# Substitutions in a nanobody against a lipoyl-binding domain

The target was a lipoyl-binding domain-containing protein from Actinomycetota: MTEALIDHGEGLVVPERMIVSPSVGTFRPVDLGEGSHVTRGQTVGMLDGPGTSTPVESPFAGRLVGMLAHPGERIREGQPIAWLRV

The starting binder was a nanobody: QLQLQESGPGLVKPSETLSLTCTVSGGSISGFNYIWGWIRQPPGKGLEWIGHIYRGRRTSYNPSLENRVTISVDTSKNQFSLKLSSVTAADTAVYYCARYLLLPNGELKVNVRGQGTLVTVSS

Structure prediction before any mutation:
């Protein structure tokens, strides 16, 4: 019961999530500013590779605290791309 | 084995600045998956998130505290710190430093926590 162990920290609210990269690639952002509302499924940037371009989609709705990936940065799978307040 | 240890004064006067340091041993403070932060537990209350720092420079703070809080990193000492200005009795709490694990789904969960240090705000 992994969820029960987490609940032993009852009262702790972490109102933040990170959008993580689904793959490796070179990051190409979309035009989003800090404080922008992000909807579930929204693309926040692209990961460019040899013959590929993969969207980075937000699994959360929330407000953009900031982009953590920089334009042109090489990204690893699972690397934080954006920081959301949810 | 990664260990976190809080240090700093246990007694702070009202209106002054609470200052704590977390010393990280058994591992590096650097890394793209490592998020470091502070939480606190006032007497008789639940845990309250204070804030995080990602890769030594990107911060996010609890909105209720954000005008008074600063979290920073000293990579040469493998430490990160909390400063909370203009304290009142309401800031009396046990303060914990923590490393957050970034889960594959994007959630943040406390992975390692220090033992905690009581800070009392009193005249």
């Amino acid at each position: 019961m992994t969820e029960a162990l987490i609940d032993h920290g009852e009262g702790l609210v972490v109102p933040e999530r990170m959008i993580v990269s689904p793959s490796v690639g070179t990051f190409r952002p979309v035009d989003l500013g800090e404080g922008s509302h992000v909807t579930r499924g929204q693309t926040v940037g692209m990961l460019d590779g040899p013959g590929t371009s993969t969207p980075v989609e937000s699994p959360f709705a929330g407000r953009l605290v900031g982009m953590l990936a920089h334009p042109g940065e090489r990204i690893r799978e699972g690397q934080p791309i954006a920081w959301l307040r949810v | 084995q990664l260990q976190l240890q809080e240090s700093g004064p246990g007694l702070v006067k009202p209106s002054e600045t609470l200052s704590l340091t977390c010393t990280v041993s058994g591992g590096s403070i650097s890394g793209f998956n490592y998020i470091w932060g502070w939480i606190r537990q006032p007497p008789g209350k639940g845990l309250e998130w204070i804030g995080h720092i990602y890769r030594g420079r990107r911060t996010s703070y609890n909105p209720s505290l954000e005008n008074r809080v600063t979290i920073s990193v000293d990579t040469s000492k493998n430490q990160f710190s909390l400063k909370l200005s203009s304290v009142t009795a309401a800031d009396t709490a046990v303060y914990y430093c923590a490393r957050y694990l970034l889960l594959p789904n994007g959630e943040l969960k406390v992975n390692v926590r220090g033992q905690g240090t009581l800070v009392t705000v009193s005249s």

The site spanned target strands bearing Glu16, Met18, Trp83 and Arg85, with loops contributing Leu12, Val14, Leu68 and Pro80. The binder's CDR2 lay over target Trp83, CDR1 reached toward Pro80, CDR3 made a backbone hydrogen bond with Met18, and the framework covered Leu12. Numbering is sequential along each chain and follows no antibody scheme.

Every structure here, like every gain, loss or neutral result, was computed rather than measured. Each candidate was built on and compared with the baseline, the best design so far.

## Candidate 1

Serine 60 to alanine with leucine 108 to valine was predicted to be deleterious. In CDR2, Ser60 had hydrogen-bonded to target Glu16 and Arg85, whereas alanine kept only the contact with target Trp83. In CDR3, Val108 still touched target Val14. The lost bonds seemed the likelier cause, though neither substitution was tested alone.

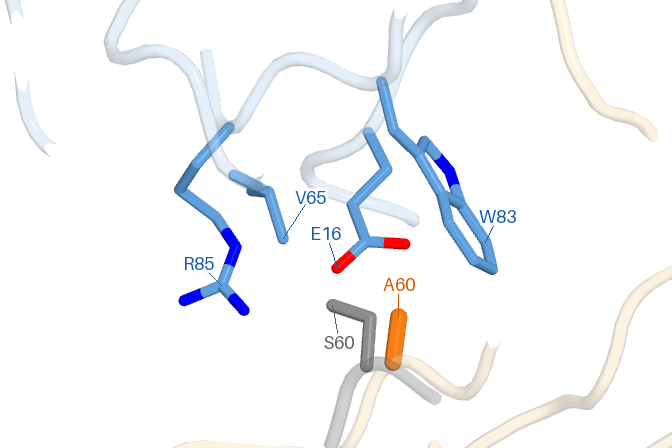
Serine 60 to alanine beside target Glu16, Trp83 and Arg85, with the old side chain gray, the new one orange and target residues blue. Here and below, any dashes link polar atoms that lie close in one sampled model; the discussion ignores those that don't recur across predictions.

## Candidate 2

With isoleucine 35 to tyrosine and serine 60 to alanine, the modelled interface deteriorated. Tyr35 in CDR1 reached target Trp83 as well as Met18, but binder position 60 again lost both hydrogen bonds. The pose shifted, and binder Tyr54 left target Leu68. Suspicion fell on the recurring alanine, without clearing the tyrosine.

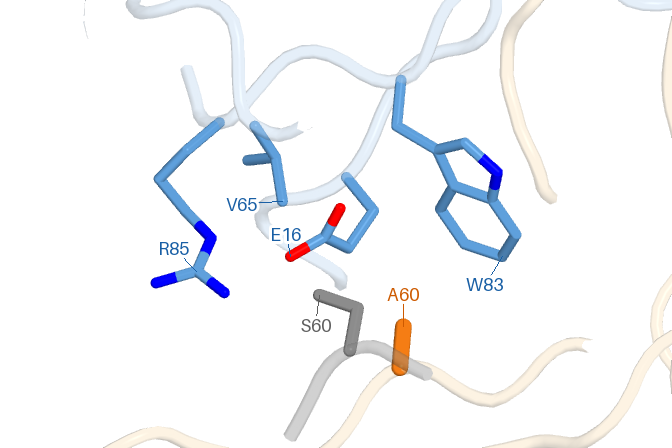
Serine 60 to alanine among target Glu16, Val65, Trp83 and Arg85.

## Candidate 3

Leucine 102 to methionine, in CDR3, was predicted to be deleterious. Both side chains lay against target Met18, Val20 and Pro80, so the local contacts did not explain the result. Farther away, the backbone of binder Tyr61 lost its hydrogen bond to target Arg85.

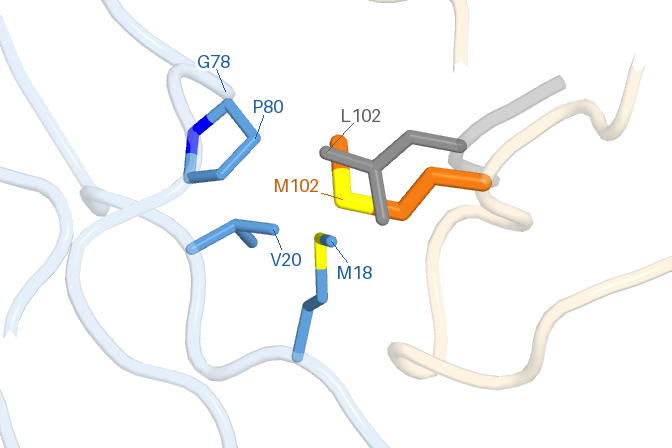
Leucine 102 to methionine beside target Met18, Val20 and Pro80.

## Candidate 4

Arginine 58 to histidine and glycine 106 to alanine together made the modelled interface deteriorate. Arg58 in CDR2 had reached the target's Glu34 through a salt bridge, its Met67 backbone through a hydrogen bond, and its Leu68 and Trp83 through packing. The shorter histidine kept only Leu68. Ala106 in CDR3 preserved the backbone bond to target Met18 and added target Phe60, while binder Ser60 and Tyr61 lost their bonds to target Arg85. Losing the arginine was plausibly the larger cost.

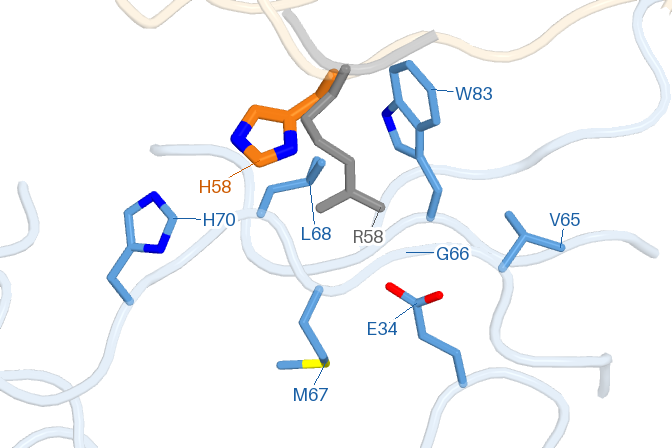
Arginine 58 to histidine near target Glu34, Met67, Leu68 and Trp83.

## Candidate 5

Phenylalanine 32 to glutamate with isoleucine 35 to leucine, both in CDR1, was predicted to be beneficial and became the baseline. Phe32 had rested on target Arg76, Gln79 and Pro80, while glutamate found no lasting partner in this model. Leu35 kept target Met18 and added Trp83, and binder Tyr100 gained target Val14. The extra hydrophobic packing may have helped, but the two substitutions could not be separated.

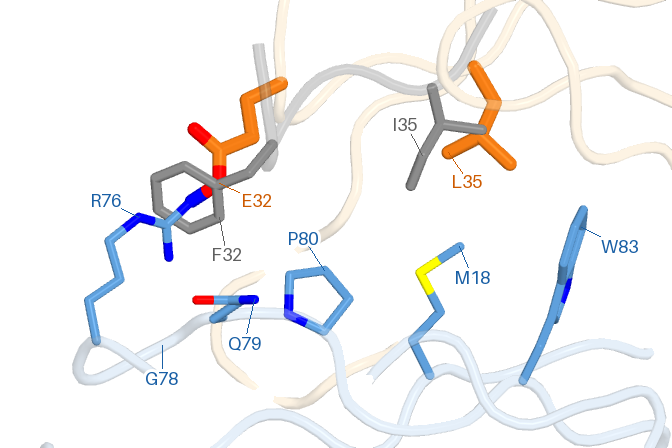
Phenylalanine 32 to glutamate and isoleucine 35 to leucine, with target Met18, Arg76, Pro80 and Trp83.

## Candidate 6

Tyrosine 54 to lysine was predicted to be strongly deleterious. This CDR2 ring had covered target Met18, Leu68 and Trp83, and the variant could not be placed reliably on the target. A flexible, charged side chain was presumably a poor match for that hydrophobic patch.

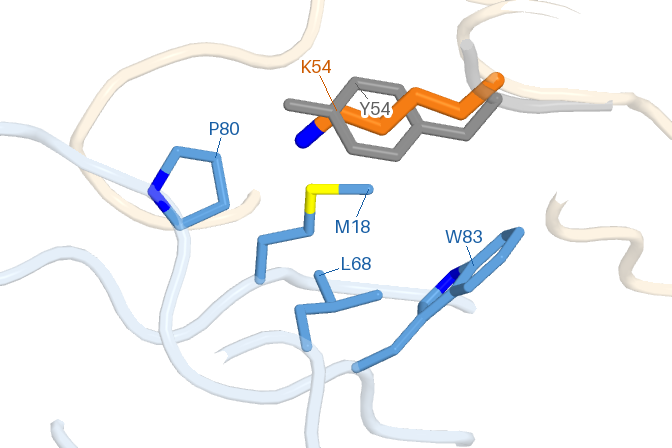
Tyrosine 54 to lysine, laid onto the earlier pose, with target Met18, Leu68, Pro80 and Trp83.

## Candidate 7

Glutamate 107 to methionine with leucine 108 to isoleucine was predicted to be neutral, so the baseline stayed. In CDR3, Met107 kept target Arg17 and traded Phe60 for Val13. The pose shifted, Ile108 added packing against target Met18, and binder Ile108 and Val110 formed backbone hydrogen bonds with target Val14 and Leu12, respectively. Binder Leu35 lost target Met18, and the new contacts brought no net gain.

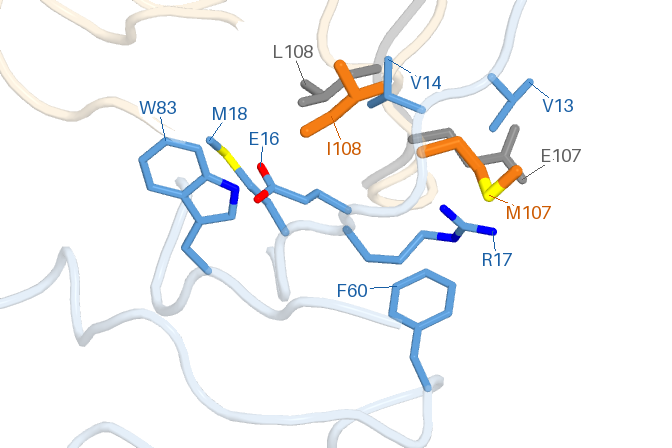
Leucine 108 to isoleucine and glutamate 107 to methionine, with target Val13, Val14, Arg17 and Phe60.

## Candidate 8

With serine 60 to aspartate, the modelled interface improved, giving a new baseline. Serine's hydrogen bonds gave way to a salt bridge with target Arg85 and packing against target Glu16, Val65 and Trp83. The carboxylate sat near the like charge of Glu16, but the salt bridge apparently outweighed any repulsion. Binder Leu47 also picked up target Glu10.

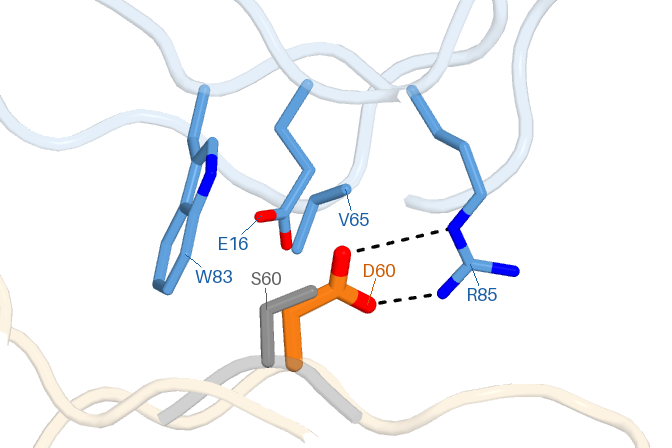
Serine 60 to aspartate beside target Glu16, Val65, Trp83 and Arg85.

## Candidate 9

Histidine 52 to leucine with asparagine 105 to threonine was predicted to be beneficial, and both were carried forward. Leu52 in CDR2 gave up a hydrogen bond to target Glu16 but still lay against it and Trp83. Position 105 in CDR3 only grazed the target before and after, and binder Leu108 lost target Val14. Leucine may have suited the tryptophan surface, although the contacts offered no clear explanation.

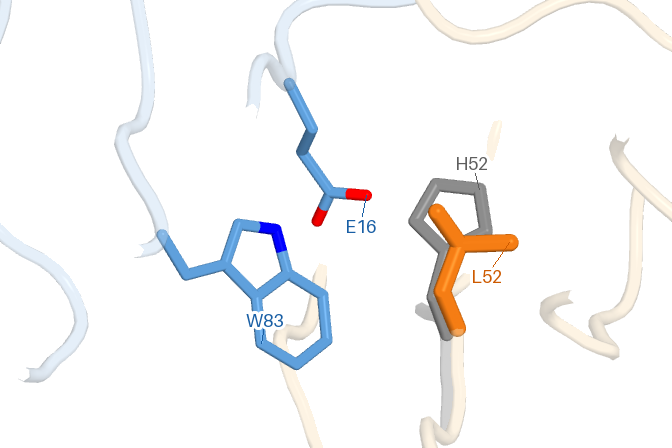
Histidine 52 to leucine beside target Glu16 and Trp83.

## Candidate 10

Lysine 109 to arginine was predicted to be neutral and was not kept. Neither side chain at this CDR3 position held a persistent target contact, and the charge was unchanged.

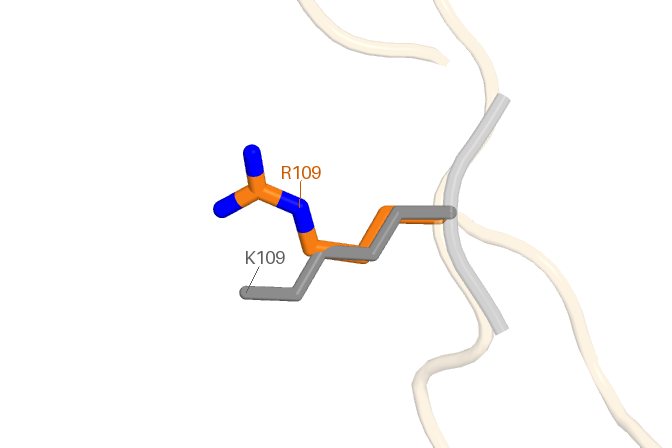
Lysine 109 to arginine, with no target residue close enough to draw.

## Candidate 11

Tyrosine 100 to phenylalanine left the modelled interface about as good as before, and the baseline stood. Either ring in CDR3 met target Val14, suggesting that the hydroxyl was dispensable. A new salt bridge between binder Glu66 and target Arg85 brought no evident benefit.

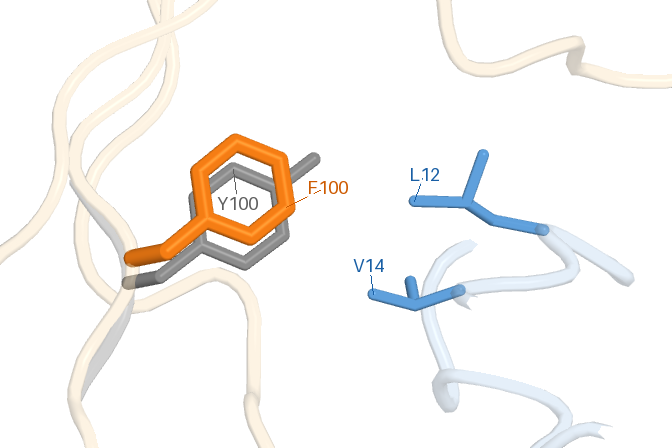
Tyrosine 100 to phenylalanine near target Leu12 and Val14.

## Candidate 12

After leucine 35 to alanine and glutamate 107 to methionine, the modelled interface deteriorated sharply. Alanine fell short of target Met18 and Trp83, and Met107 kept target Arg17 but lost Phe60. Binder Tyr61 and Pro63 let go of target Arg85, and binder Glu32 lost a salt bridge that it had by then formed with target Arg76. Since Met107 had appeared in a neutral pair, the truncation at 35 was the likelier culprit.

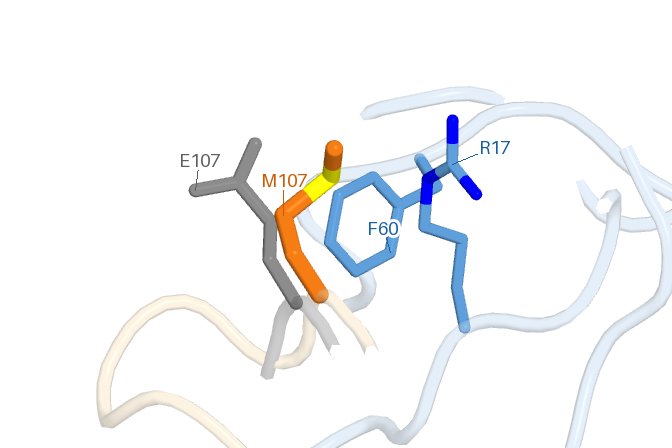
Glutamate 107 to methionine beside target Arg17 and Phe60.

## Candidate 13

Threonine 105 to phenylalanine was predicted to be deleterious. Both residues merely brushed target Met18, Pro59 and Phe60. The larger ring gained no firm packing, and the contacts left the penalty unexplained.

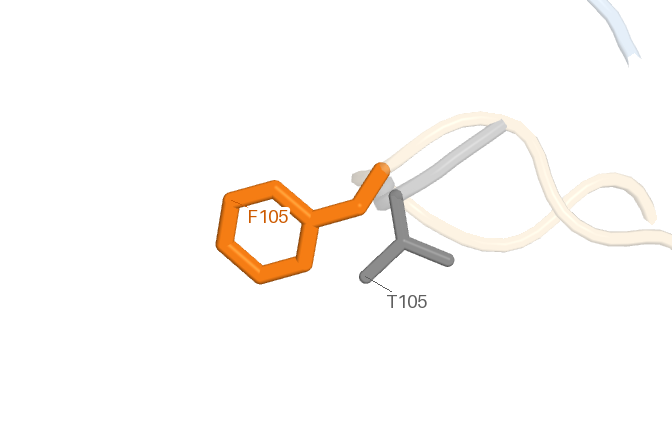
Threonine 105 to phenylalanine, with no target residue near enough to show.

## Candidate 14

Aspartate 60 to asparagine with leucine 108 to isoleucine made the modelled interface deteriorate. Asparagine hydrogen-bonded to target Glu16 and Arg85 but could not form the salt bridge. Ile108 added target Val14 and Arg17 as the pose shifted. Binder Val110 gained target Leu12, binder Leu47 lost it, and binder Leu35 left target Met18. Either the missing charge or the rearrangement could have been responsible.

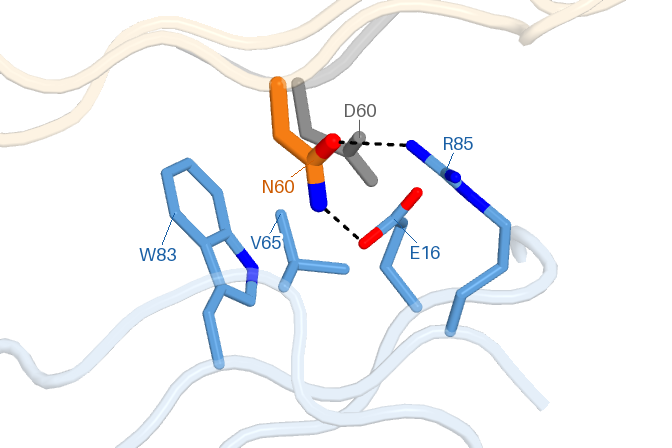
Aspartate 60 to asparagine among target Glu16, Val65, Trp83 and Arg85.

## Candidate 15

Threonine 59 to methionine with aspartate 60 to methionine was predicted to be severely deleterious. Position 59 in CDR2 lost its faint contact with target Val65 and Trp83. Met60 retained aspartate's packing without the salt bridge, while binder Tyr54 came off target Met18 and Leu68. These losses probably outweighed new bonds from binder Arg57 to target Glu73 and the Leu68 backbone.

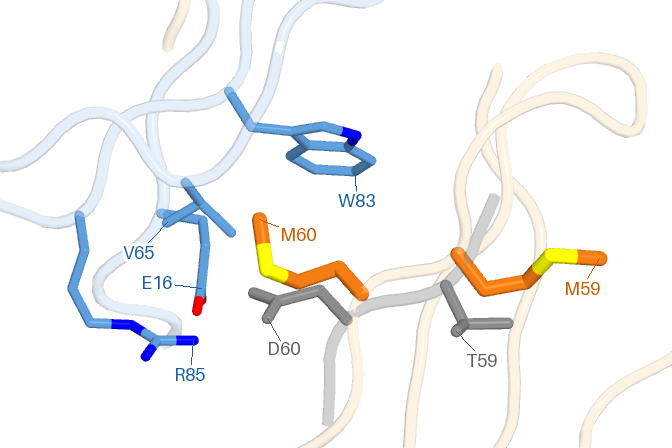
Aspartate 60 to methionine and threonine 59 to methionine, with target Glu16, Val65, Trp83 and Arg85.

## Candidate 16

With arginine 58 to tyrosine and aspartate 60 to tyrosine, the modelled interface deteriorated greatly. Tyr58 kept target Leu68 but lost Trp83 and the Met67 backbone bond, and Tyr60 lacked the salt bridge to target Arg85. Binder Tyr54 also lost target Leu68 and Trp83, suggesting that the two bulky rings disturbed the surrounding CDR2 packing.

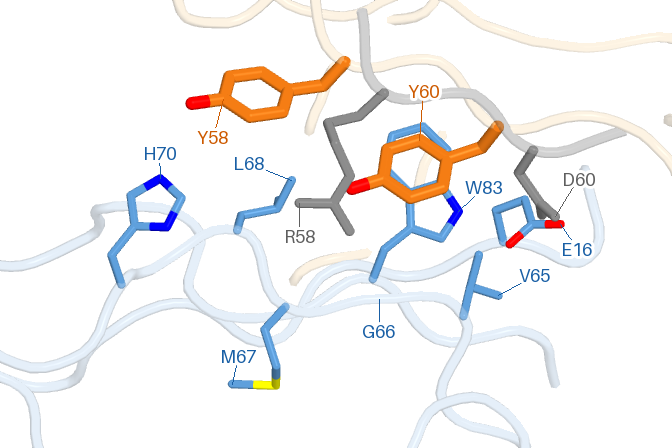
Aspartate 60 to tyrosine and arginine 58 to tyrosine near target Val65, Met67, Leu68 and Trp83.

## Candidate 17

Threonine 59 to valine with glycine 106 to asparagine was predicted to be highly deleterious. Val59 settled against target Leu68 and Trp83. Asn106 touched target Phe60 and bonded to the Met18 backbone, but glycine's backbone-to-backbone pairing was gone. The pose shifted, and binder Tyr54 lost target Met18 and Trp83. New salt bridges to target Glu73 and Arg85 evidently did not compensate.

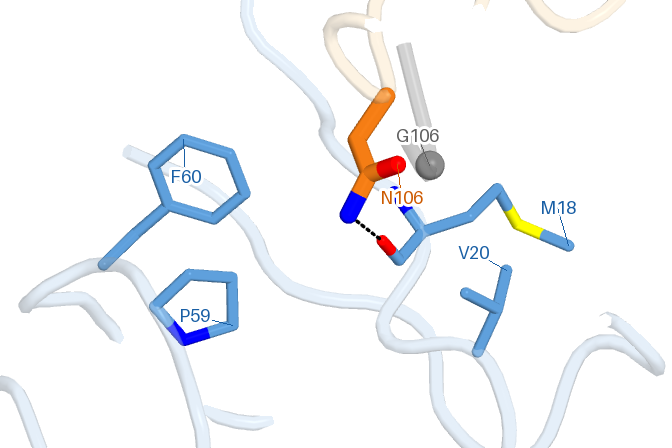
Glycine 106 to asparagine beside target Met18, Val20, Pro59 and Phe60.

## Candidate 18

Leucine 108 to glutamate made the modelled interface deteriorate steeply. Where leucine had leaned on target Glu16, the substitution placed a second negative charge, and binder Glu107 lost target Phe60. Repulsion probably outweighed a new hydrogen bond to target Trp83. Unlike binder Asp60, this carboxylate had no salt bridge to offset the cost.

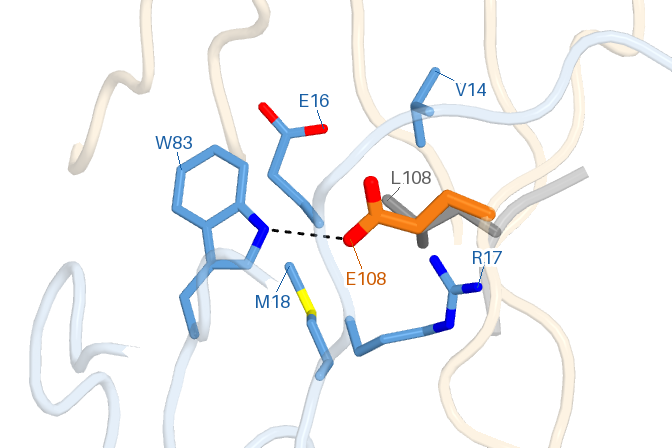
Leucine 108 to glutamate near target Val14, Glu16 and Trp83.

## The final design and what the target favored

The best design was candidate 9: QLQLQESGPGLVKPSETLSLTCTVSGGSISGENYLWGWIRQPPGKGLEWIGLIYRGRRTDYNPSLENRVTISVDTSKNQFSLKLSSVTAADTAVYYCARYLLLPTGELKVNVRGQGTLVTVSS

It carried phenylalanine 32 to glutamate, isoleucine 35 to leucine, histidine 52 to leucine, serine 60 to aspartate and asparagine 105 to threonine. Its interface was modelled with confidence and predicted to be far better than the starting one.

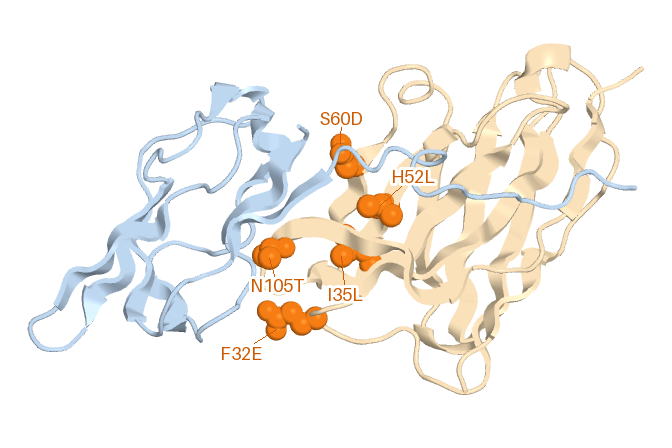
The final complex, with the target pale blue, the binder pale orange and side chains that differ from the start as orange spheres.

The predictions favored a hydrophobic cover over target Met18, Leu68 and Trp83, centered on the binder's aromatic Tyr54 and supported by leucines at 35, 52 and 102. Around it, they favored polar anchors: a short acidic residue at binder position 60 for target Arg85, arginine at 58 for the target's Met67 backbone, and glycine at 106 pairing with its Met18 backbone. Single substitutions supported the choices at 54, 60 and 102, while those at 32, 35, 52, 58 and 106 rested on paired changes.

Binder positions 100 and 109 tolerated conservative substitutions. The predictions disfavored lysine at 54, phenylalanine at 105, and pairs that truncated 35 or put a bulky residue at 60. At 108, they favored an uncharged aliphatic side chain over an acid facing target Glu16 with no positive partner.